The target was a DUF6883 domain-containing protein from Pseudomonadota.

Target sequence: MATMPNADFAVVEDGKLLAYILDPSHKDGWPKGLFLAAQGFNVLDVESVRDALLVHGRTNQVSETVQTAFGVKYRVDGPMRAPAGDVQVRTVWQIDTGQTAPRFVTMVPLPRRL

Starting minibinder sequence: QTELEIILKVFDKPEKKLKKKGNEEGIKKLRKEKKEVEKEKDERKRREKVYLYFVDYIVETGNTDFIYELFELYFPDWDPDDQ

The two are predicted to dock like this:
């Protein structure tokens, strides 16, 4: 169980932050932004969110690798450091065919344990 | 379940917590917002109303348990990669 390939080069694109995860009206993103607020993030501080996602992707092991028509997806499960404490999340990253850097796809909370 | 039905149900646990604390002003604010959310037919505006209400709710009360119920209702077997 290794970290994802090229994790140090991973990116979180502005569109994934501003038009999806932190967009309060996005049909699939609005609960994820609210979840981040519940963990103590200031969701207007976009860079704090970007940094937390990048750290999560670099410091947790890949739980599942998925081959797709457009590249390789990496599902990364583990604690995310948040202002209110650590919280269990999955981040998903993709290395597109012909590229080397993982790009952020999405984040979801994992069920609370015990 | 429609998105609106899920959203309205998410208000249930927060209301119970406000009642347990005797927070009369919080209960009035919640019920007013729930009515405004139900009346709003534009899906994007409705999501934003709900979002902004609950950001304030978290800040004012510290209560966050409702968020896991929201995810269970919204994404019960949903693969987040299929967006």
């Amino acid at each position: 169980m290794a970290t994802m390939p090229n994790a140090d080069f991973a990116v979180v694109e502005d569109g994934k932050l501003l038009a999806y995860i932190l967009d309060p009206s996005h049909k699939d993103g609005w609960p994820k932004g609210l979840f981040l607020a519940a963990q103590g993030f200031n969701v207007l501080d976009v860079e704090s969110v970007r940094d937390a996602l990048l750290v999560h992707g670099r410091t947790n092991q890949v739980s599942e690798t998925v081959q797709t028509a457009f590249g390789v997806k990496y599902r990364v499960d583990g604690p995310m450091r948040a202002p209110a404490g650590d919280v269990q999340v999955r981040t998903v990253w993709q290395i597109d065919t012909g590229q080397t850097a993982p790009r952020f796809v999405t984040m979801v909370p994992l069920p609370r344990r015990l | 379940q429609t998105e609106l039905e899920i959203i309205l149900k998410v208000f249930d646990k927060p209301e119970k917590k406000l009642k347990k604390k005797g927070n009369e002003e919080g209960i009035k604010k919640l019920r007013k917002e729930k009515k405004e959310v139900e009346k709003e037919k534009d899906e994007r505006k409705r999501r934003e109303k709900v979002y902004l209400y609950f950001v304030d709710y978290i800040v004012e009360t510290g209560n966050t348990d409702f968020i896991y119920e929201l995810f269970e209702l919204y994404f019960p077997d949903w693969d987040p990669d299929d967006q």

All structures and binding outcomes described here were computed, not measured.

The first design put aspartate in place of Arg47, tryptophan in place of Ile58 and glutamine in place of Asp81 in the binder, and predicted binding worsened greatly. Arg47 had hydrogen-bonded to the target's Ser25 backbone and lain against Lys27 and Trp30, Ile58 had touched its Ala38, and Asp81 had formed salt bridges with its Lys73 and Arg75. The edited binder could not be placed reliably, so no new contacts explained the loss.

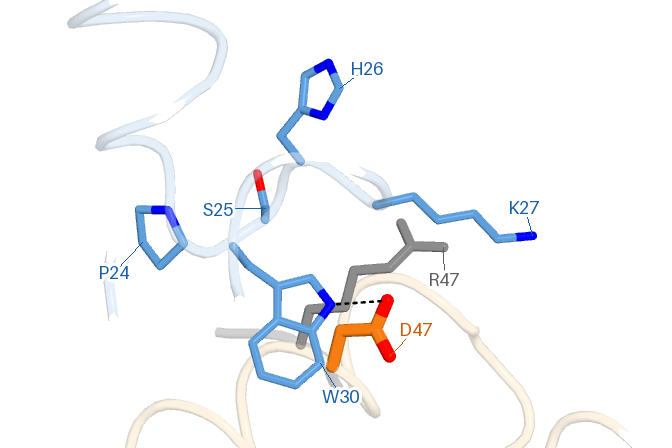
Aspartate (orange) in place of binder Arg47 (gray), near target Ser25, Lys27 and Trp30 (blue). Here and below, any dashes link polar atoms that lie close in one sampled model; some don't hold up in repeat predictions, and the text doesn't count them.

Valine in place of Ile67, leucine in place of Asp81 and arginine in place of Asp82 put the next design above the starting binder in predicted binding, making it the current lead. Leu81 traded the salt bridges for packing against the target's Glu64, Val66, Lys73 and Arg75; even charged side chains offer nonpolar stems. Val67 kept target Phe35 but lost Leu34, Arg82 had no stable partner, and binder Pro80 reached target Arg90. No edit could be credited alone.

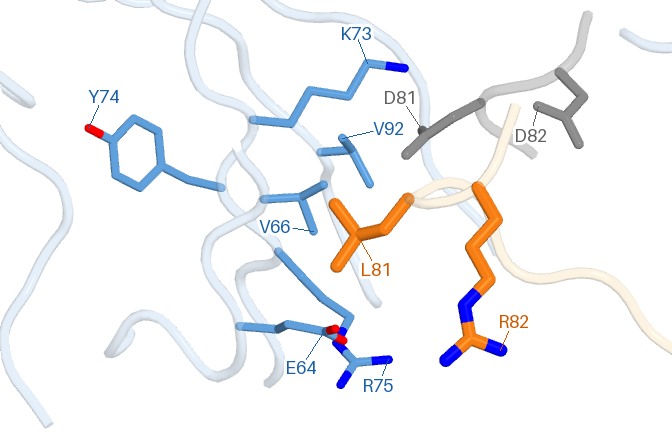
Leucine in place of Asp81 and arginine in place of Asp82 near target Glu64, Val66, Lys73 and Arg75, with the old binder overlaid on the new pose.

Computed for phenylalanine in place of Tyr51 and tyrosine in place of Trp78: tighter binding. Phe51 kept the target's Pro24, Gly33 and Leu34 and added Trp30 and Val43, suggesting that this nonpolar patch suited a ring without a hydroxyl. Tyr78 stayed against target Val108 and gained a hydrogen bond to Lys32. Either edit may have helped, and both were carried into the current lead.

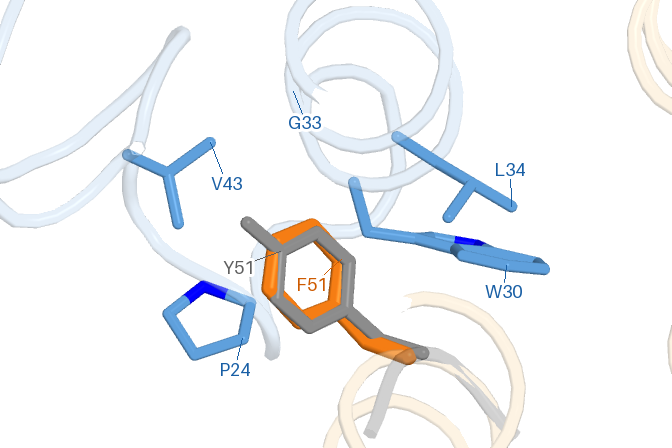
Phenylalanine in place of Tyr51 among target Pro24, Trp30, Leu34 and Val43.

With glutamate in place of Tyr68 and glutamine in place of Leu70, modelled binding worsened sharply. Tyr68 had rested on the target's Phe35 and Arg112, which Glu68 only grazed, and Gln70 lost leucine's hold on target Trp30 and Pro31. Binder Phe71 also left target Pro31, Lys32 and Phe35, so the polar replacements seemed to loosen neighbouring packing too.

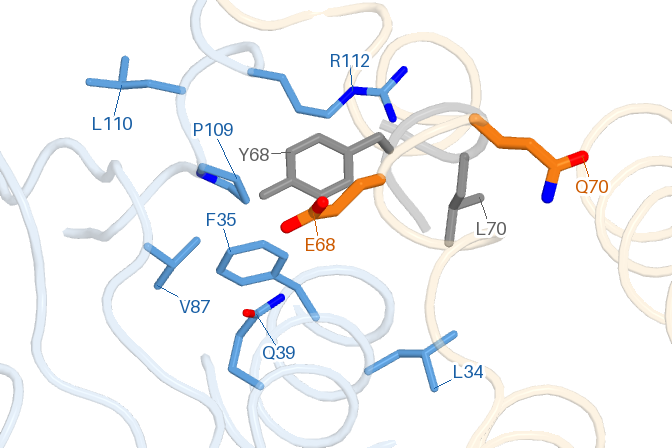
Glutamate in place of Tyr68 and glutamine in place of Leu70, with target Phe35, Gln39, Val87 and Arg112.

Asparagine in place of Val67 and tyrosine in place of Phe75 ranked far below the current lead in prediction. They hydrogen-bonded to the target backbone at Phe35 and Asp28, respectively, but Asn67 lost packing against target Leu34, and Tyr75 against Asp28 and Lys32. The new bonds apparently did not repay the lost nonpolar contact.

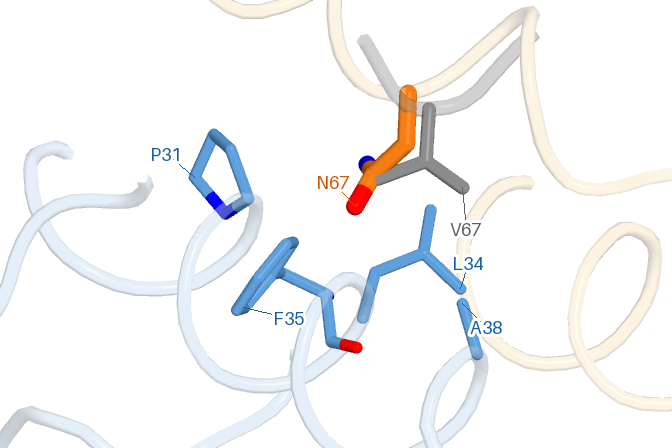
Asparagine in place of Val67 beside target Leu34 and Phe35.

For leucine in place of Phe51 and valine in place of Ile58, the computation gave much weaker binding. Of the broad target patch under Phe51, leucine reached only Leu34, while Val58 kept target Ala38 but lost Leu34. Both replacements were hydrophobic but smaller, which suggested that reach mattered as well.

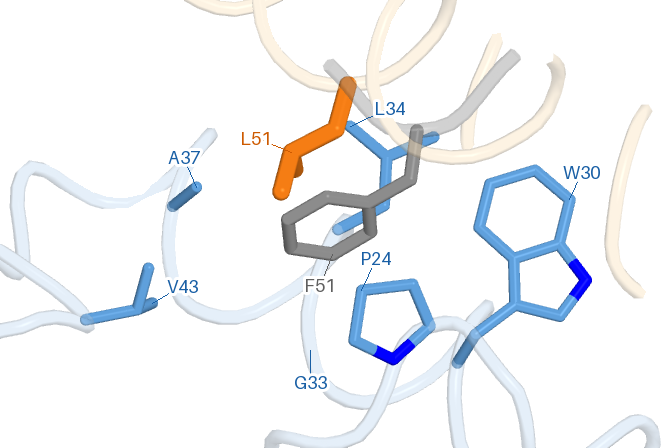
Leucine in place of Phe51, with target Pro24, Trp30, Leu34 and Val43.

Asparagine in place of Phe51 and proline in place of Leu81 worsened predicted binding severely. Small, polar Asn51 touched only the target's Pro24, giving up the rest of the ring's patch. Pro81 held none of leucine's contacts, and a salt bridge that binder Arg82 made with target Glu64 in the current lead disappeared.

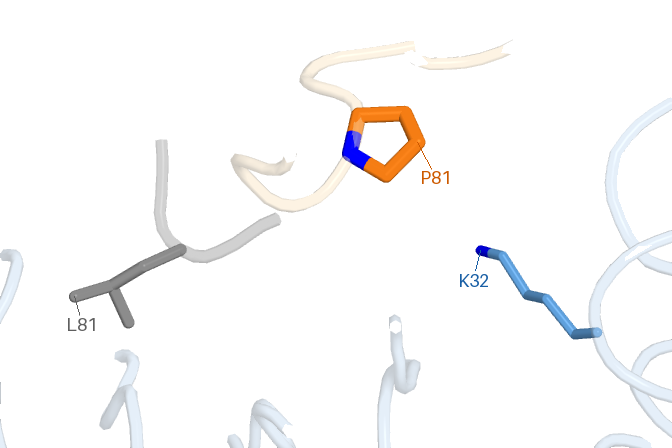
Proline in place of Leu81, with target Lys32 and the old binder overlaid on the new pose.

A design with arginine in place of each of the binder's Lys20, Lys32 and Tyr74 was predicted to be about level with the current lead. Neither lysine position engaged the target before or after. Arg74 kept the hydrogen bond to the target's Lys27 backbone and lost tyrosine's contacts with Trp30 and Pro31, but a new salt bridge with target Asp28 may have compensated.

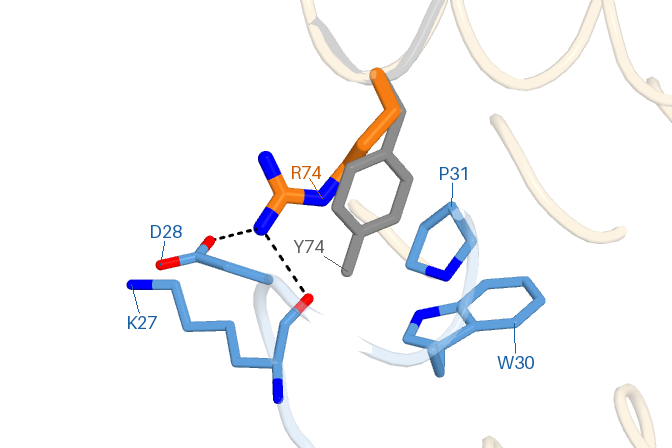
Arginine in place of Tyr74 near target Lys27, Asp28, Trp30 and Pro31.

Computed for glutamate in place of Lys21 and arginine in place of Tyr74: essentially unaltered binding. Binder position 21 stayed out of the interface, and Arg74 again exchanged the ring's contacts for a salt bridge with target Asp28, supporting the idea of an even trade. Neither Arg74 design was carried forward.

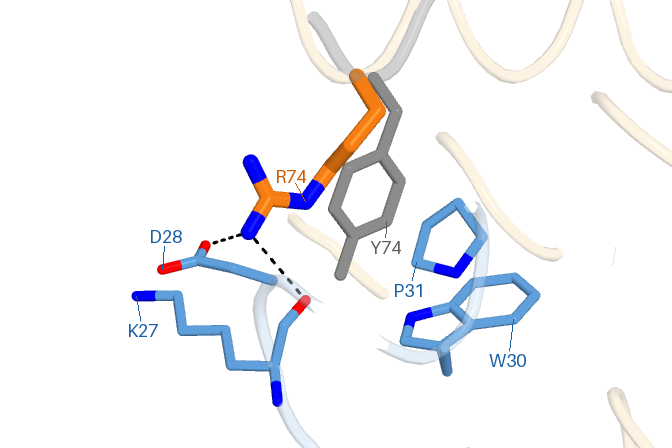
Target Lys27, Asp28, Trp30 and Pro31 around arginine in place of binder Tyr74.

With valine in place of Leu30, isoleucine in place of Val67 and glutamate in place of Leu81, expected binding held steady, and the current lead stayed. Binder position 30 had no lasting target contact, and Ile67 met target Leu34 and Phe35 as valine had. Glu81 lost all of leucine's packing, which cast doubt on how much that packing contributed.

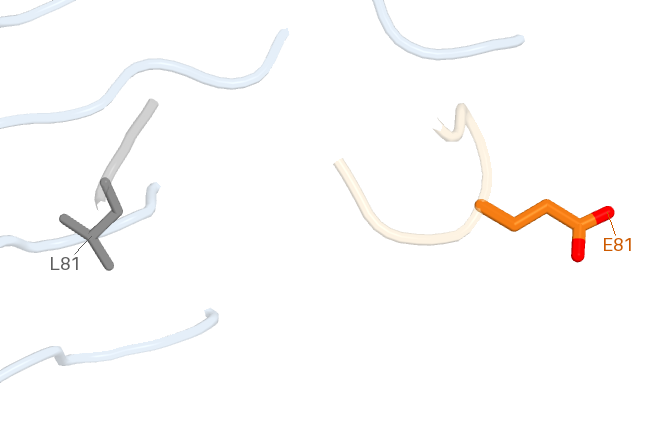
Glutamate in place of Leu81, with the old binder overlaid on the new pose and no target residue near enough to draw.

Leucine in place of Phe54, asparagine in place of Asp65 and tryptophan in place of Phe71 fell below the current lead in modelled binding. Leu54 still touched the target's Leu34, while Asn65 reduced a salt bridge with its Arg112 to a hydrogen bond. The bulkier Trp71 gained target Val108 but left Pro31 and Phe35. The lost charge pair or the shifted ring could have been responsible.

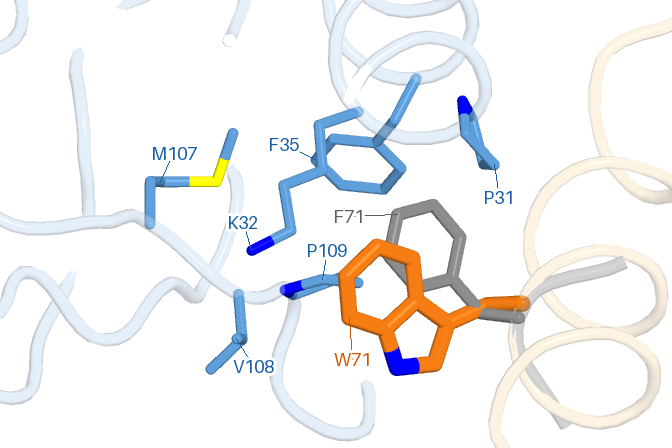
Tryptophan in place of Phe71 among target Pro31, Lys32, Phe35, Val108 and Pro109.

For phenylalanine in place of Arg44, arginine in place of Asp65 and isoleucine in place of Phe75, the prediction was weaker binding. Phe44 still lay against the target's Ser25 but lost the hydrogen bond to it and the salt bridge with Asp23. Arg65 no longer paired with the like-charged target Arg112, and Ile75 lost the ring's contacts with target Asp28, Pro31 and Lys32.

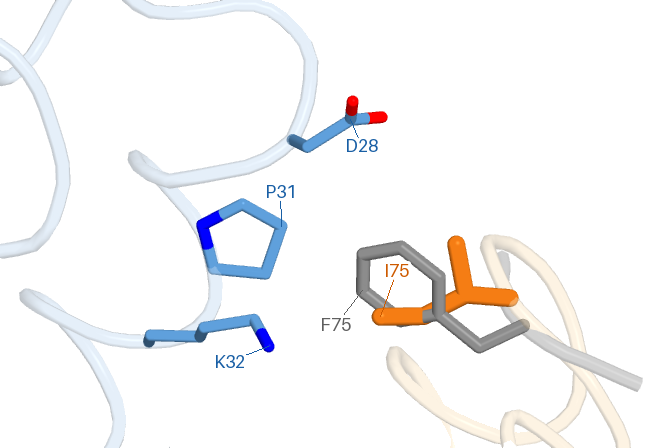
Isoleucine in place of Phe75, with target Asp28, Pro31 and Lys32.

Lysine in place of Phe51, asparagine in place of Phe54 and phenylalanine in place of Tyr78 worsened computed binding greatly. No dependable model of the complex emerged, leaving the new contacts unknown. Plausibly, charged and polar groups were poor substitutes for the rings covering target Leu34, and Phe78 lacked a hydroxyl to offer target Lys32.

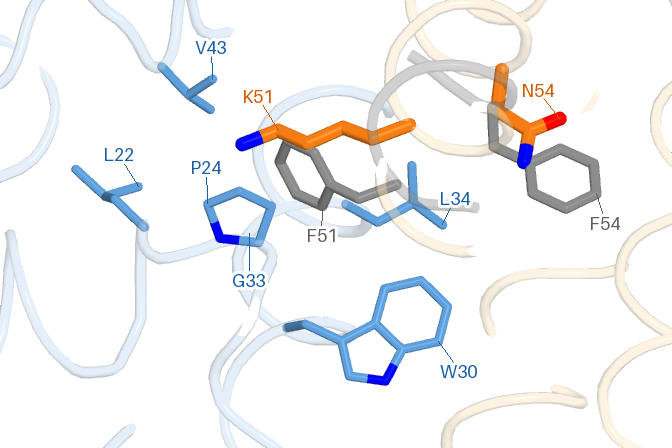
Lysine in place of Phe51 and asparagine in place of Phe54, with target Pro24, Trp30, Leu34 and Val43.

Methionine in place of Ile7 and glutamine in place of Glu48 came out roughly level with the current lead in prediction and were not kept. Met7 touched the target's Trp30 as isoleucine had. Gln48 lost a backbone hydrogen bond with target Pro24 but stayed against it, so the charge there appeared dispensable.

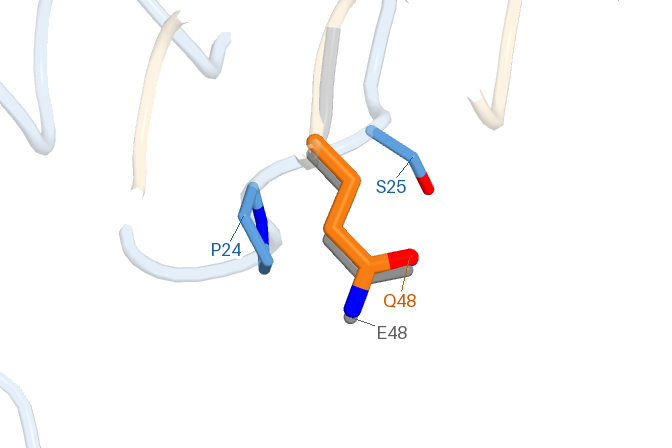
Glutamine in place of Glu48 beside target Pro24 and Ser25.

Computed for isoleucine in place of Val50, alanine in place of Leu70 and tyrosine in place of Phe75: far weaker binding. Ile50 preserved contact with the target's Trp30, but the short Ala70 reached neither Trp30 nor Pro31. Tyr75 again bonded to the target's Asp28 backbone and lost Lys32. As in the design containing Gln70, binder Phe71 slipped off target Pro31 and Phe35, hinting that Leu70 helped seat it.

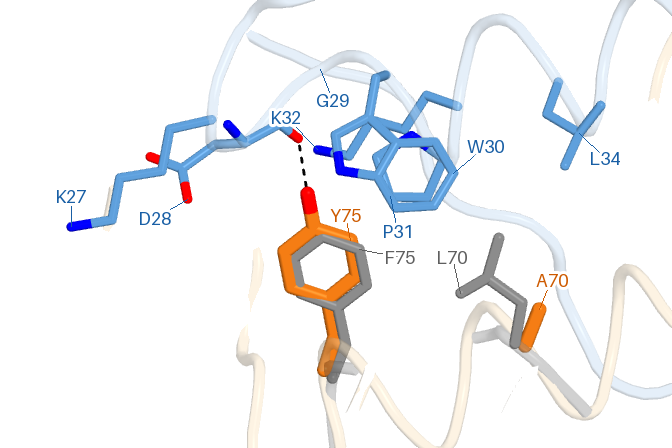
Tyrosine in place of Phe75 and alanine in place of Leu70, with target Asp28, Trp30, Pro31 and Lys32.

With glutamate in place of Ile58, valine in place of Leu70 and methionine in place of Tyr78, predicted binding worsened steeply. Glu58 hydrogen-bonded to the target's Ala38 backbone but lost Leu34, bringing a charge to a nonpolar surface. Val70 retained target Trp30 and Pro31, whereas Met78 lost target Lys32 and Val108. The separate costs could not be told apart.

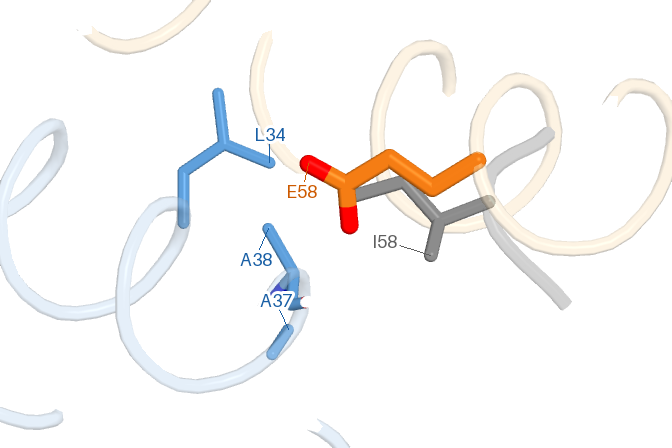
Glutamate in place of Ile58 near target Leu34, Ala37 and Ala38.

Histidine in place of Arg44 and aspartate in place of Phe66 landed far below the current lead in computed binding. His44 bonded to the target's Ser25 backbone but made no salt bridge with Asp23. Phe66 had only brushed target Leu34, and Asp66 found no partner. Binder Phe71 also lost target Phe35, and binder Phe75 lost target Lys32, so some of the harm may have been indirect.

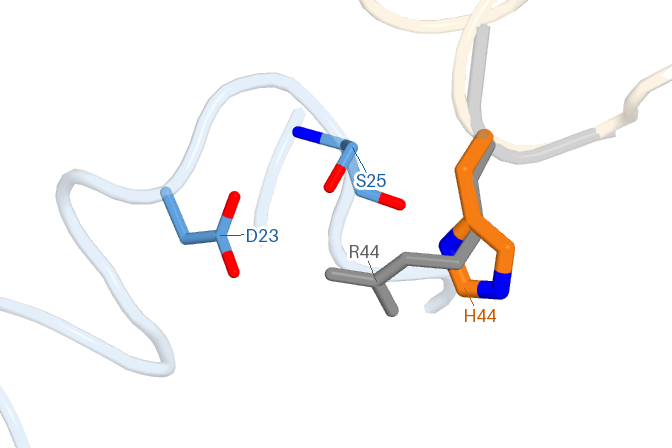
Histidine in place of Arg44 beside target Asp23 and Ser25.

The best design overall was the third, which differed from the start by Phe51, Val67, Tyr78, Leu81 and Arg82 and had a confidently predicted interface.

Final sequence: QTELEIILKVFDKPEKKLKKKGNEEGIKKLRKEKKEVEKEKDERKRREKVFLYFVDYIVETGNTDFVYELFELYFPDYDPLRQ

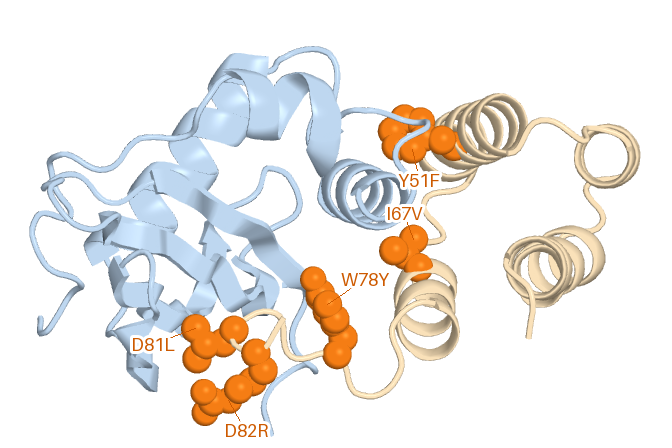
The final complex, with the target pale blue, the binder pale orange and the changed side chains as orange spheres.

The predictions favored a binder that covered the target's Trp30, Pro31, Leu34, Phe35 and Ala38 with nonpolar side chains: phenylalanine at binder positions 51, 54, 71 and 75, isoleucine at 58, valine or isoleucine at 67, tyrosine at 68 and leucine at 70. Around that core, they favored Arg44 paired with target Asp23, Arg47 against target Ser25 and Trp30, Asp65 paired with target Arg112, and Tyr78 bonded to target Lys32. Binder positions 7, 48, 74 and 81 tolerated some change. Although edits were always tested in groups, the predictions argued against shrinking the core side chains, making them polar even for a new hydrogen bond, or breaking the salt bridges at binder positions 44 and 65.